The target is the thiamine biosynthesis protein ThiS from Thermodesulfobacteriota.

Target sequence: MVIVNFRLSEIGRVVISLNDPEKWETLVQRCAARSAIELGTILAVRRGRLLQGDDLVADGDEIEVFPALSGG

Starting nanobody, numbered sequentially along the chain: QVQLVESGGGLVQAGGSLRLSCAASGRTSSIEKTGWFRQAPGKEREFVAAIASSDGSTYYADSVKGRFTISRDNAKNTVYLQMNSLKPEDTAVYYCAADDIYIKTTRESAFQYWGQGTQVTVSS

Here is the predicted structure of the unmutated complex.
């Protein structure tokens, strides 16, 4: 399974069954669609590194998601 | 590529009990959430209960809390809805539904796969 923790969000903790690796941008939109909550701009972290939209997510991944803040 | 088949519906007297079953086949390893919805004549389909595959977490509509129990038999790929203390207002077609994402929501759009439904009729 994949765990996605939407921090500072009503979406919260999400558990996903993945059979095959999936692009992060696709997976995160599927999660948002299920919750009917608009995400806005986000940052995603996996194992202490930023996750990009075209990175593959696979079984066993745990991802932390935060609202993106201006001022970089 | 997930198929859901409900069974166990029927006619029962008020105060009685029924157990519905939802057998899953196909790519059942992709199921993370299974739930039940129901549709009474002349009403919109409404959420009843759901269970997570990974940790067995459950949640219920307020109208059935304390009377209905959802459970899962992982070995059989089957989810059950035990319905106790049945009332005439529980009369409906009951649908099994499933999805590959567990989020605690009552929305129909959060469920990708649907069964054909099984009729439950509670007489007074």
């Amino acid at each position: 399974m994949v765990i996605v923790n939407f921090r500072l969000s009503e979406i919260g903790r999400v558990v996903i069954s993945l059979n095959d690796p999936e692009k992060w941008e696709t997976l995160v939109q599927r999660c948002a669609a299920r919750s009917a909550i608009e995400l806005g701009t986000i940052l995603a972290v996996r194992r202490g590194r930023l996750l990009q939209g075209d990175d593959l997510v696979a079984d066993g991944d745990e991802i932390e998601v935060f609202p993106a803040l201006s001022g970089g | 590529q997930v198929q859901l088949v409900e069974s166990g519906g029927g006619l029962v007297q008020a105060g009685g009990s029924l157990r519905l079953s939802c057998a899953a086949s196909g790519r059942t390893s992709s199921i993370e959430k299974t739930g039940w919805f129901r549709q009474a004549p002349g009403k919109e389909r409404e959420f009843v209960a759901a269970i997570a595959s990974s940790d067995g977490s459950t949640y219920y509509a307020d109208s059935v809390k304390g009377r209905f129990t959802i459970s899962r038999d992982n070995a059989k790929n089957t989810v059950y809805l035990q319905m106790n203390s049945l009332k005439p207002e529980d009369t409906a077609v009951y649908y099994c539904a499933a999805d590959d994402i567990y989020i605690k929501t009552t929305r129909e759009s959060a469920f990708q796969y649907w069964g054909q439904g099984t009729q439950v009729t509670v007489s007074s």

Nothing here is measured in a lab: every structure and every effect comes from a prediction model's reading of the interface.

## Mutant 1

We begin in the binder's CDR3 with D100E/Y102L, which ranks far lower than the starting design. Asp100 forms salt bridges with target Arg30 and Arg34, while the longer glutamate keeps only the first. Leu102 preserves the backbone hydrogen bond to target Val15, but binder Ile103 slips off target Cys31 and Arg34. The lost bridge may matter, though we cannot separate the two changes.

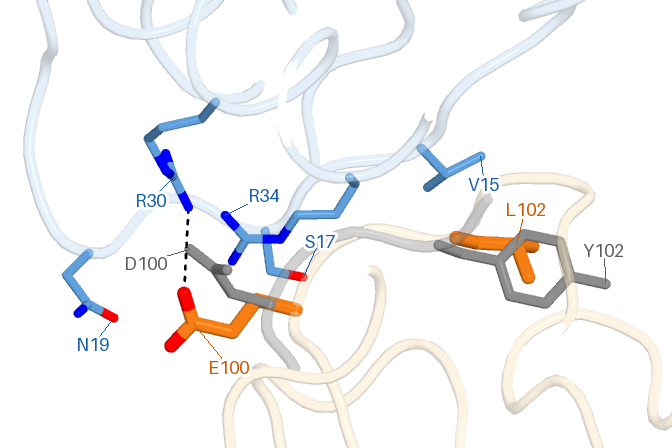
D100E/Y102L near target Val15, Ser17, Arg30 and Arg34, with old side chains in gray, new ones in orange and target residues in blue. Each close-up shows one of several predicted models, with close polar atoms joined by dashes; the text counts only contacts that most of the models share.

## Mutant 2

Next is E32S in CDR1, and the modelled interaction gets stronger. Glu32 lies against target Val15 and hydrogen-bonds to Ser17; serine bonds to the Val15 backbone instead. Binder Ser30 and Ile31 also gain hydrogen bonds, to target Asn19 and Ser17 respectively. A smaller side chain seems to let the loop settle closer. This becomes the best design so far.

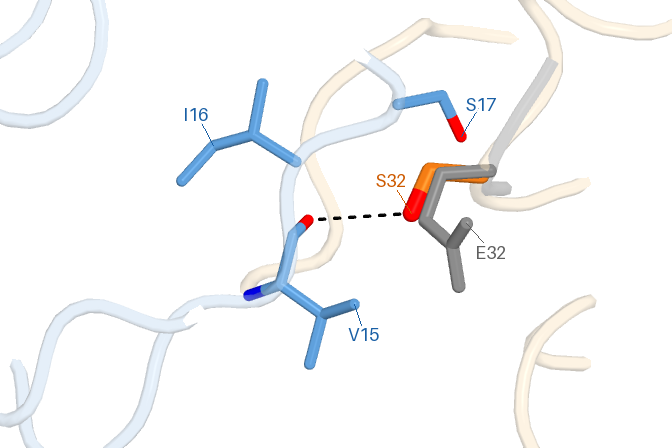
E32S beside target Val15, Ile16 and Ser17.

## Mutant 3

D99Y/D100F, in CDR3, is predicted to be very harmful. Binder Asp99 forms a salt bridge with target Arg34, and Asp100 with both Arg30 and Arg34. With aromatic rings in their place, the model finds no reliable binding arrangement, plausibly because these arginines have lost their negative partners.

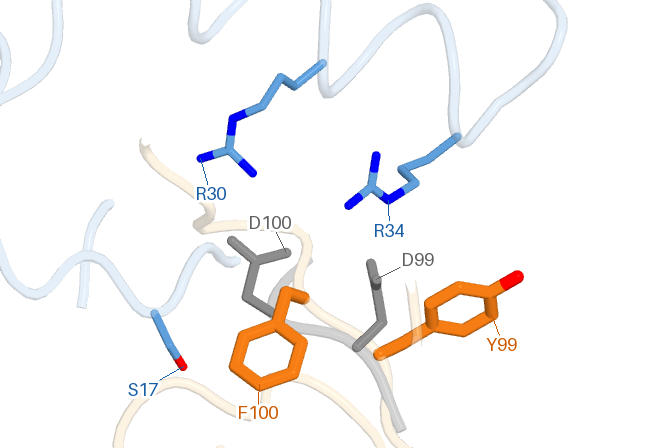
D99Y/D100F laid onto the earlier design's pose, near target Ser17, Arg30 and Arg34.

## Mutant 4

The calculation strongly disfavors D99E/A110G. Both original CDR3 residues rest against target Arg34. Glutamate keeps the charge but lengthens the side chain, while glycine removes alanine's methyl group and loosens the backbone. Either could disturb the fit, and the mutant's placement is too uncertain to show new contacts.

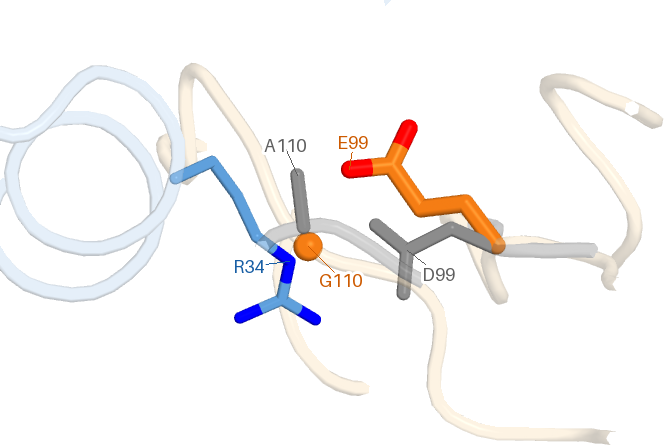
D99E/A110G laid onto the earlier design's pose, beside target Arg34.

## Mutant 5

With S30R/I31F/D100S/T105S, the design ranks much lower. In CDR1, bulky residues replace Ser30 and Ile31, which hydrogen-bond to target Asn19 and Ser17. In CDR3, position 100 loses its charge, while Thr105 only grazes target Arg34 to begin with. No dependable complex emerges, and no single change can be blamed.

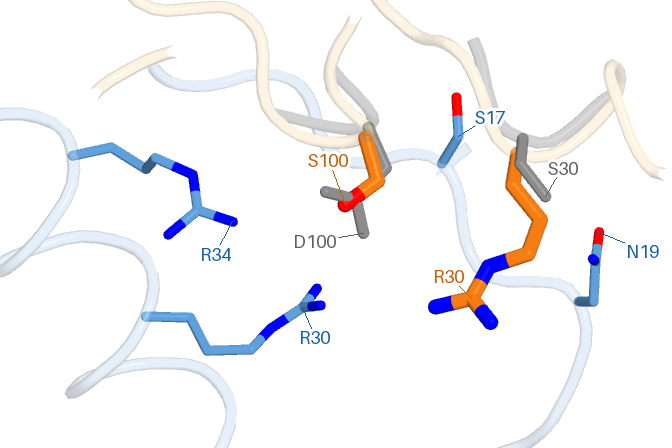
The S30R and D100S changes, with target Ser17, Asn19, Arg30 and Arg34.

## Mutant 6

S53R, in CDR2, is predicted to be harmless, ranking about level with the best design so far. Ser53 just brushes target Met1, and arginine finds no lasting partner, so little is lost or gained. We keep the serine.

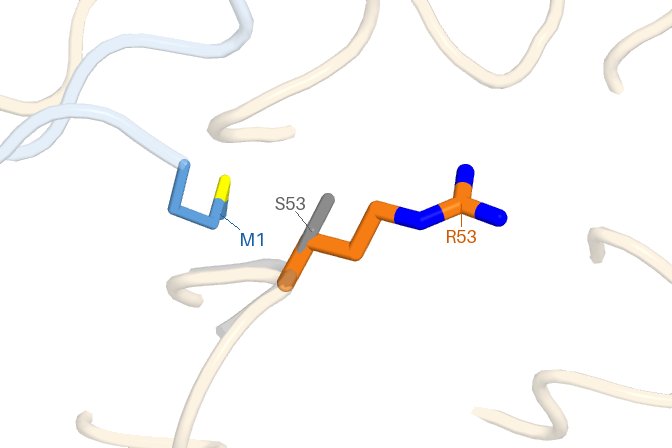
S53R near target Met1.

## Mutant 7

Now we take D99E alone, and the binder is predicted to bind far more weakly. Aspartate sits against target Arg34 in a salt bridge; with glutamate, the model cannot place the binder with confidence. One extra methylene is enough, which suggests that the charge needs precise positioning. This change alone could account for mutant 4, leaving the effect of A110G unknown.

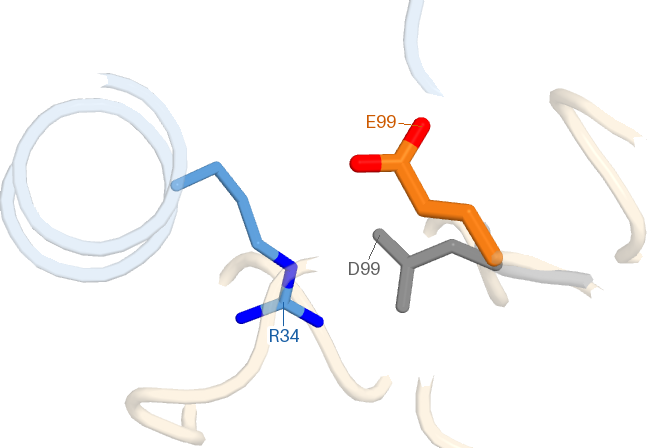
D99E laid onto the earlier design's pose, beside target Arg34.

## Mutant 8

S32A/S109Q ranks higher than the best design so far. Ala32 gives up serine's hydrogen bond and only skims target Met1, Val15 and Ser17. In CDR3, Gln109 lightly touches target Arg34, where serine had no regular contact. Binder Ser29 gains a backbone hydrogen bond to target Ser17, while Ser30 and Ile31 lose their bonds. These exchanges do not clearly explain the gain. We carry both changes forward.

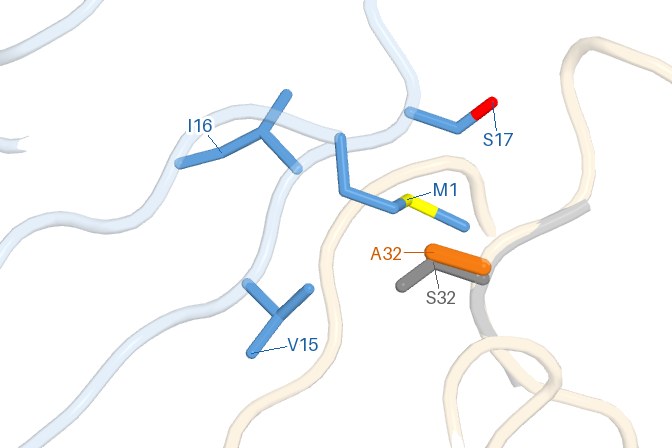
The S32A change, with target Met1, Val15, Ile16 and Ser17.

## Mutant 9

For S29F/S30G/D99N/I101V, the modelled interaction gets much weaker. Binder Ser29 hydrogen-bonds to target Ser17 and Asn19, which Ser30 only brushes. Asparagine removes the charge facing target Arg34, and valine shortens Ile101, which nestles among target Ile16, Arg30, Cys31 and Arg34. The resulting arrangement is unreliable. Given mutant 7, position 99 is a suspect, but the others may contribute.

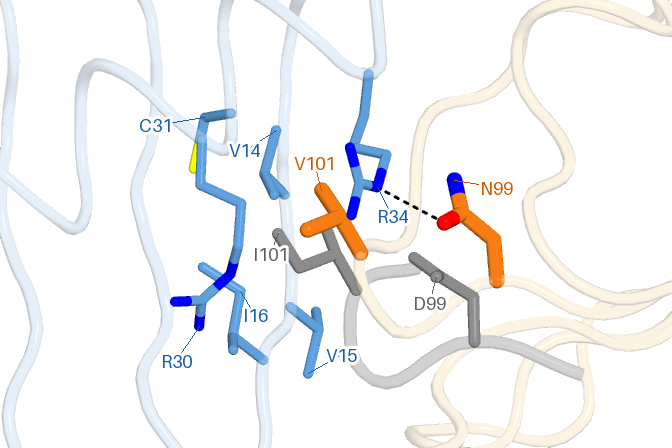
The D99N and I101V changes, with target Ile16, Arg30, Cys31 and Arg34.

## Mutant 10

S29N, in CDR1, leaves the ranking essentially unchanged. Asparagine keeps the backbone hydrogen bond to target Ser17 but drops serine's bond to Asn19, so that second bond appears dispensable. The change is not kept.

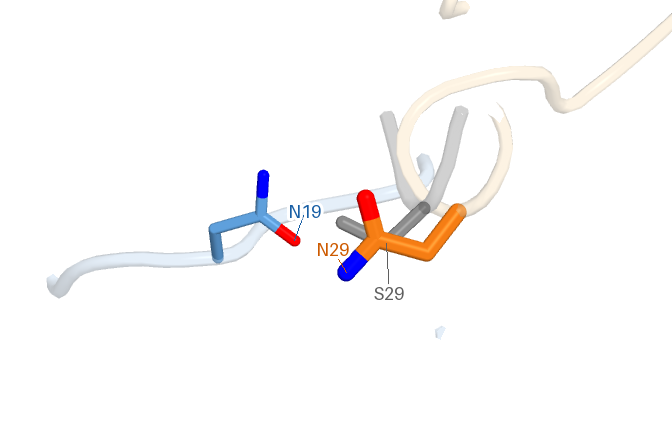
S29N beside target Asn19.

## Mutant 11

We return to S53R, now on the design carrying Ala32 and Gln109, and the calculation is indifferent. Arginine again trades a faint touch on target Met1 for no stable contact. Binder Ser30 gains a hydrogen bond to target Asn19, while binder Ile103 loses contact with target Arg34. Mutant 8 remains the best design so far.

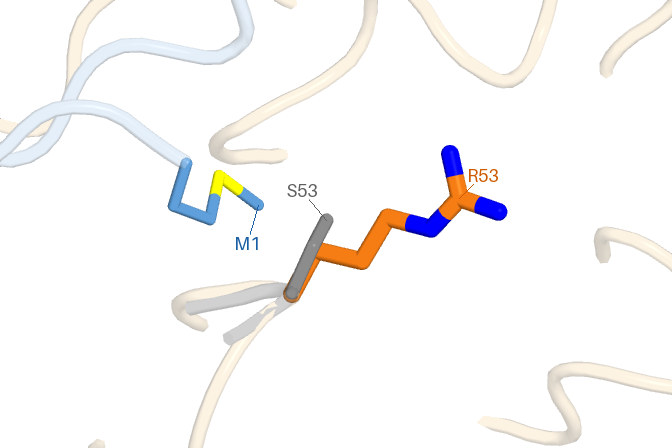
S53R with target Met1.

## Mutant 12

D100E/I101L/R107Q/Q112N, all in CDR3, is heavily disfavored by the calculation. The changes lengthen the acid between target Arg30 and Arg34 and reshape the closely fitted isoleucine next to it. They also replace Arg107, which contacts the target's Arg34 backbone and Ala36, and shorten the peripheral Gln112. No trustworthy complex results. D100E also appears in mutant 1, but neither mutant isolates it.

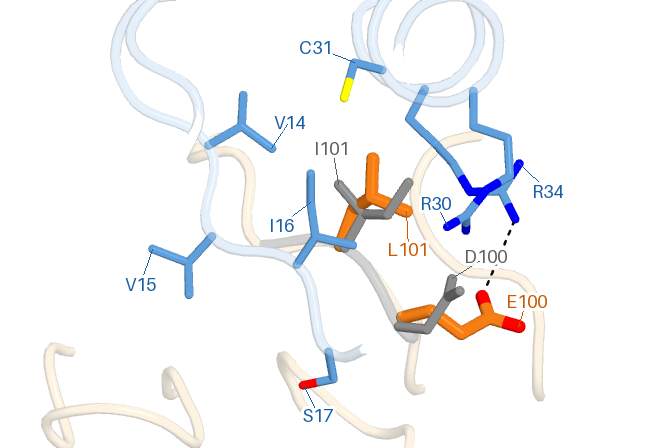
The D100E and I101L changes, with target Ile16, Ser17, Arg30, Cys31 and Arg34.

## Mutant 13

Back in CDR1, A32P ranks far lower. Proline presses against target Met1 and Ser17, which alanine only skims. However, binder Ser29 loses its hydrogen bonds to target Ser17 and Asn19, and binder Asp100 loses its salt bridge to target Arg30. The rigid ring probably bends the loop in a way that the added contact cannot repay.

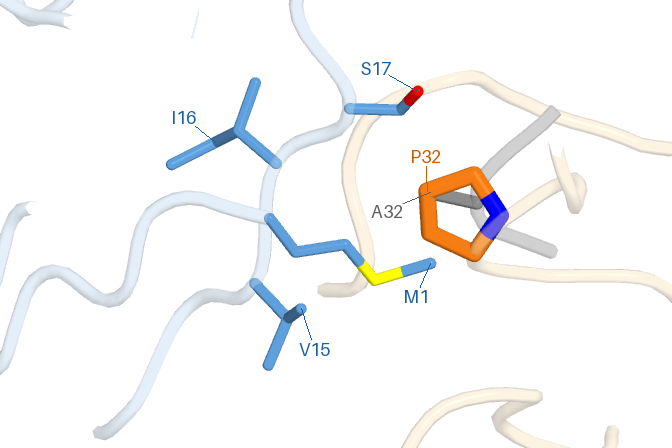
A32P beside target Met1, Val15, Ile16 and Ser17.

## Mutant 14

D100N is predicted to be harmful. Asparagine keeps the backbone pairing with target Ser17 and hydrogen-bonds to Arg30, but the salt bridges to Arg30 and Arg34 are gone. Because the two side chains are so alike in shape, this is our cleanest evidence that the negative charge at binder position 100 matters.

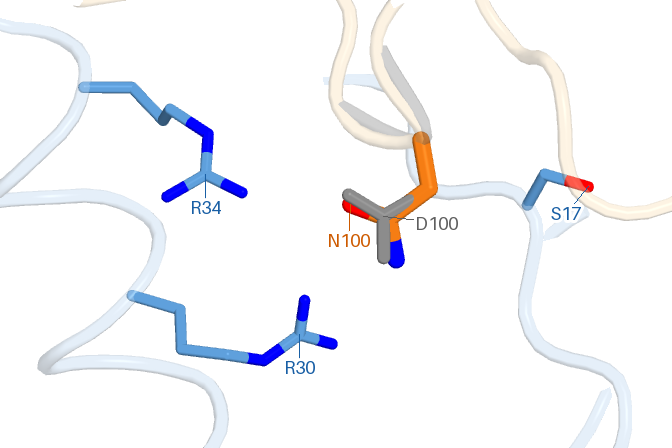
D100N with target Ser17, Arg30 and Arg34.

## Mutant 15

S30T/D99M is predicted to bind much more weakly. Threonine adds a methyl group at a CDR1 position that hardly meets target Ser17 and Asn19, while methionine cannot form the salt bridge to target Arg34. The binder's placement becomes uncertain, as with every replacement of Asp99 we have seen, making D99M the likelier cause.

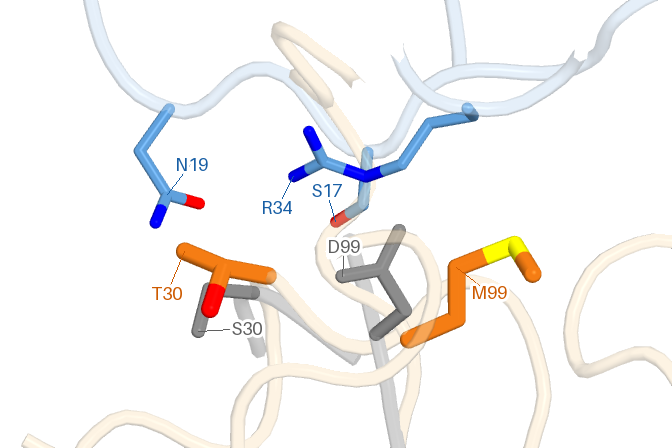
S30T/D99M laid onto the earlier design's pose, near target Ser17, Asn19 and Arg34.

## Mutant 16

With I31V/I103M/R107K/A110M, the modelled interaction weakens sharply. Val31 gains a backbone hydrogen bond to target Ser17 as binder Ser29 loses its own. Met103 adds target Ile11 and Cys31 to isoleucine's contacts with Val14, Arg34 and Ser35, and Met110 stays against target Arg34. Lys107 loses arginine's hold on the target's Arg34 backbone and Ala36. The cause is unclear, but wider contact evidently does not guarantee a higher rank.

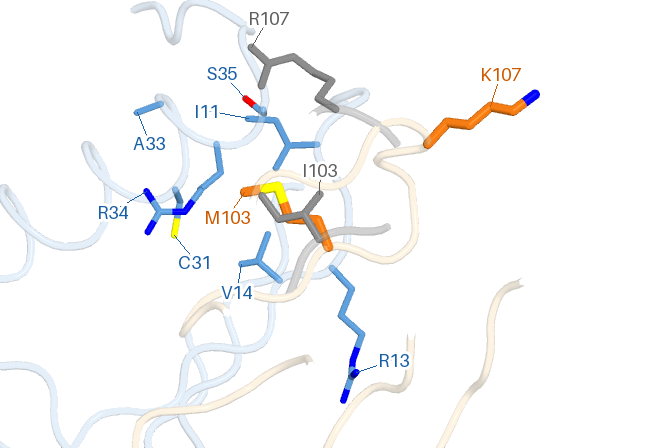
The I103M and R107K changes, with target Ile11, Val14, Cys31, Arg34 and Ser35.

## Mutant 17

S29N/I31T/S53R/R107Y is favored by the calculation. Asn29 keeps its backbone hydrogen bond to target Ser17, and Thr31 adds another. Arg53 now rests on target Met1 and also bonds to Ser17, while binder Ser30 bonds to target Asn19. Tyr107 has no persistent contact, but binder Thr106 takes over the bond to the target's Arg34 backbone and lies against Ser35.

S29N and S53R are each neutral alone, so the gain may come from the other two changes or from the combination. All four enter the best design so far.

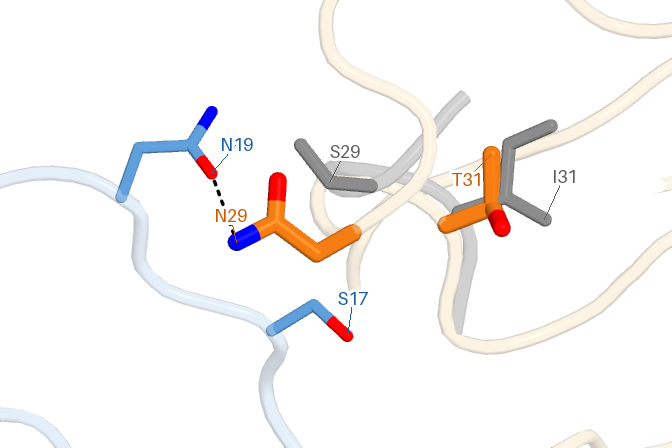
The S29N and I31T changes, with target Ser17 and Asn19.

## Mutant 18

Y102D, in CDR3, is predicted to be very harmful. Like tyrosine, aspartate pairs backbones with target Val15 and lies against it. Elsewhere, binder Thr31 and Arg53 lose their hydrogen bonds to target Ser17, and binder Arg27 loses its salt bridge to target Asp20. A charge beside a hydrophobic valine is probably costly, and the ring may also help support the neighboring loops. We keep the tyrosine.

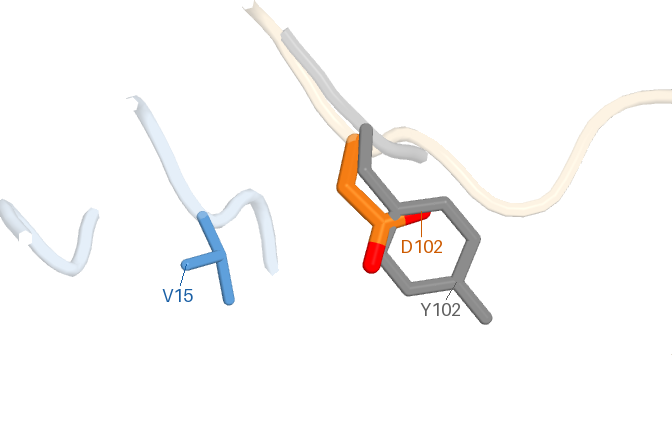
Y102D beside target Val15.

## What this target wants

The best design overall is mutant 17, which carries S29N/I31T/E32A/S53R/R107Y/S109Q. It ranks far higher than the starting design, and its interface is predicted with confidence.

Final sequence: QVQLVESGGGLVQAGGSLRLSCAASGRTNSTAKTGWFRQAPGKEREFVAAIARSDGSTYYADSVKGRFTISRDNAKNTVYLQMNSLKPEDTAVYYCAADDIYIKTTYEQAFQYWGQGTQVTVSS

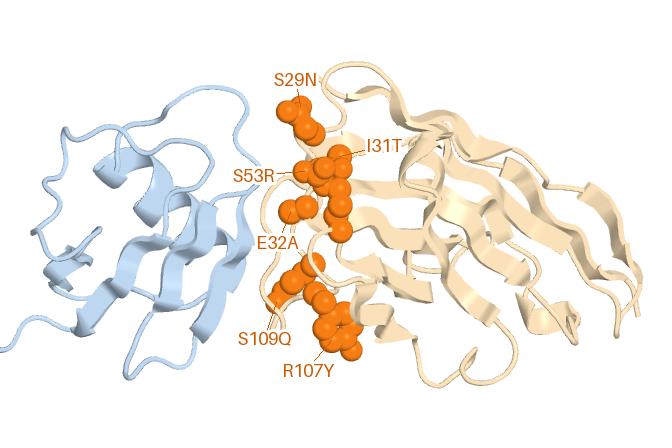
The final complex, with the target in pale blue, the binder in pale orange and side chains that differ from the start as orange spheres.

Above all, the predictions favor short acidic side chains facing the arginines of the target's helix: binder Asp99 against Arg34, and Asp100 against Arg30 and Arg34. Every mutant that replaces either aspartate ranks lower, even with glutamate.

Binder positions 100 and 102 pair backbones with the target's strand at Ser17 and Val15, and tyrosine is preferred to aspartate at 102. Hydrophobic Ile101 and Ile103 fit between that strand and the helix, though neither is tested alone. Binder Thr106 and Ala110 add contacts around target Arg34.

Around target Ser17 and Asn19, the predictions favor hydrogen bonds from binder positions 29 to 31, several through the backbone, joined in the final design by Arg53. Position 32 does best with a small residue, serine or alanine. The calculation advises against proline there, against an acid at 102, and against lengthening or neutralizing the two aspartates.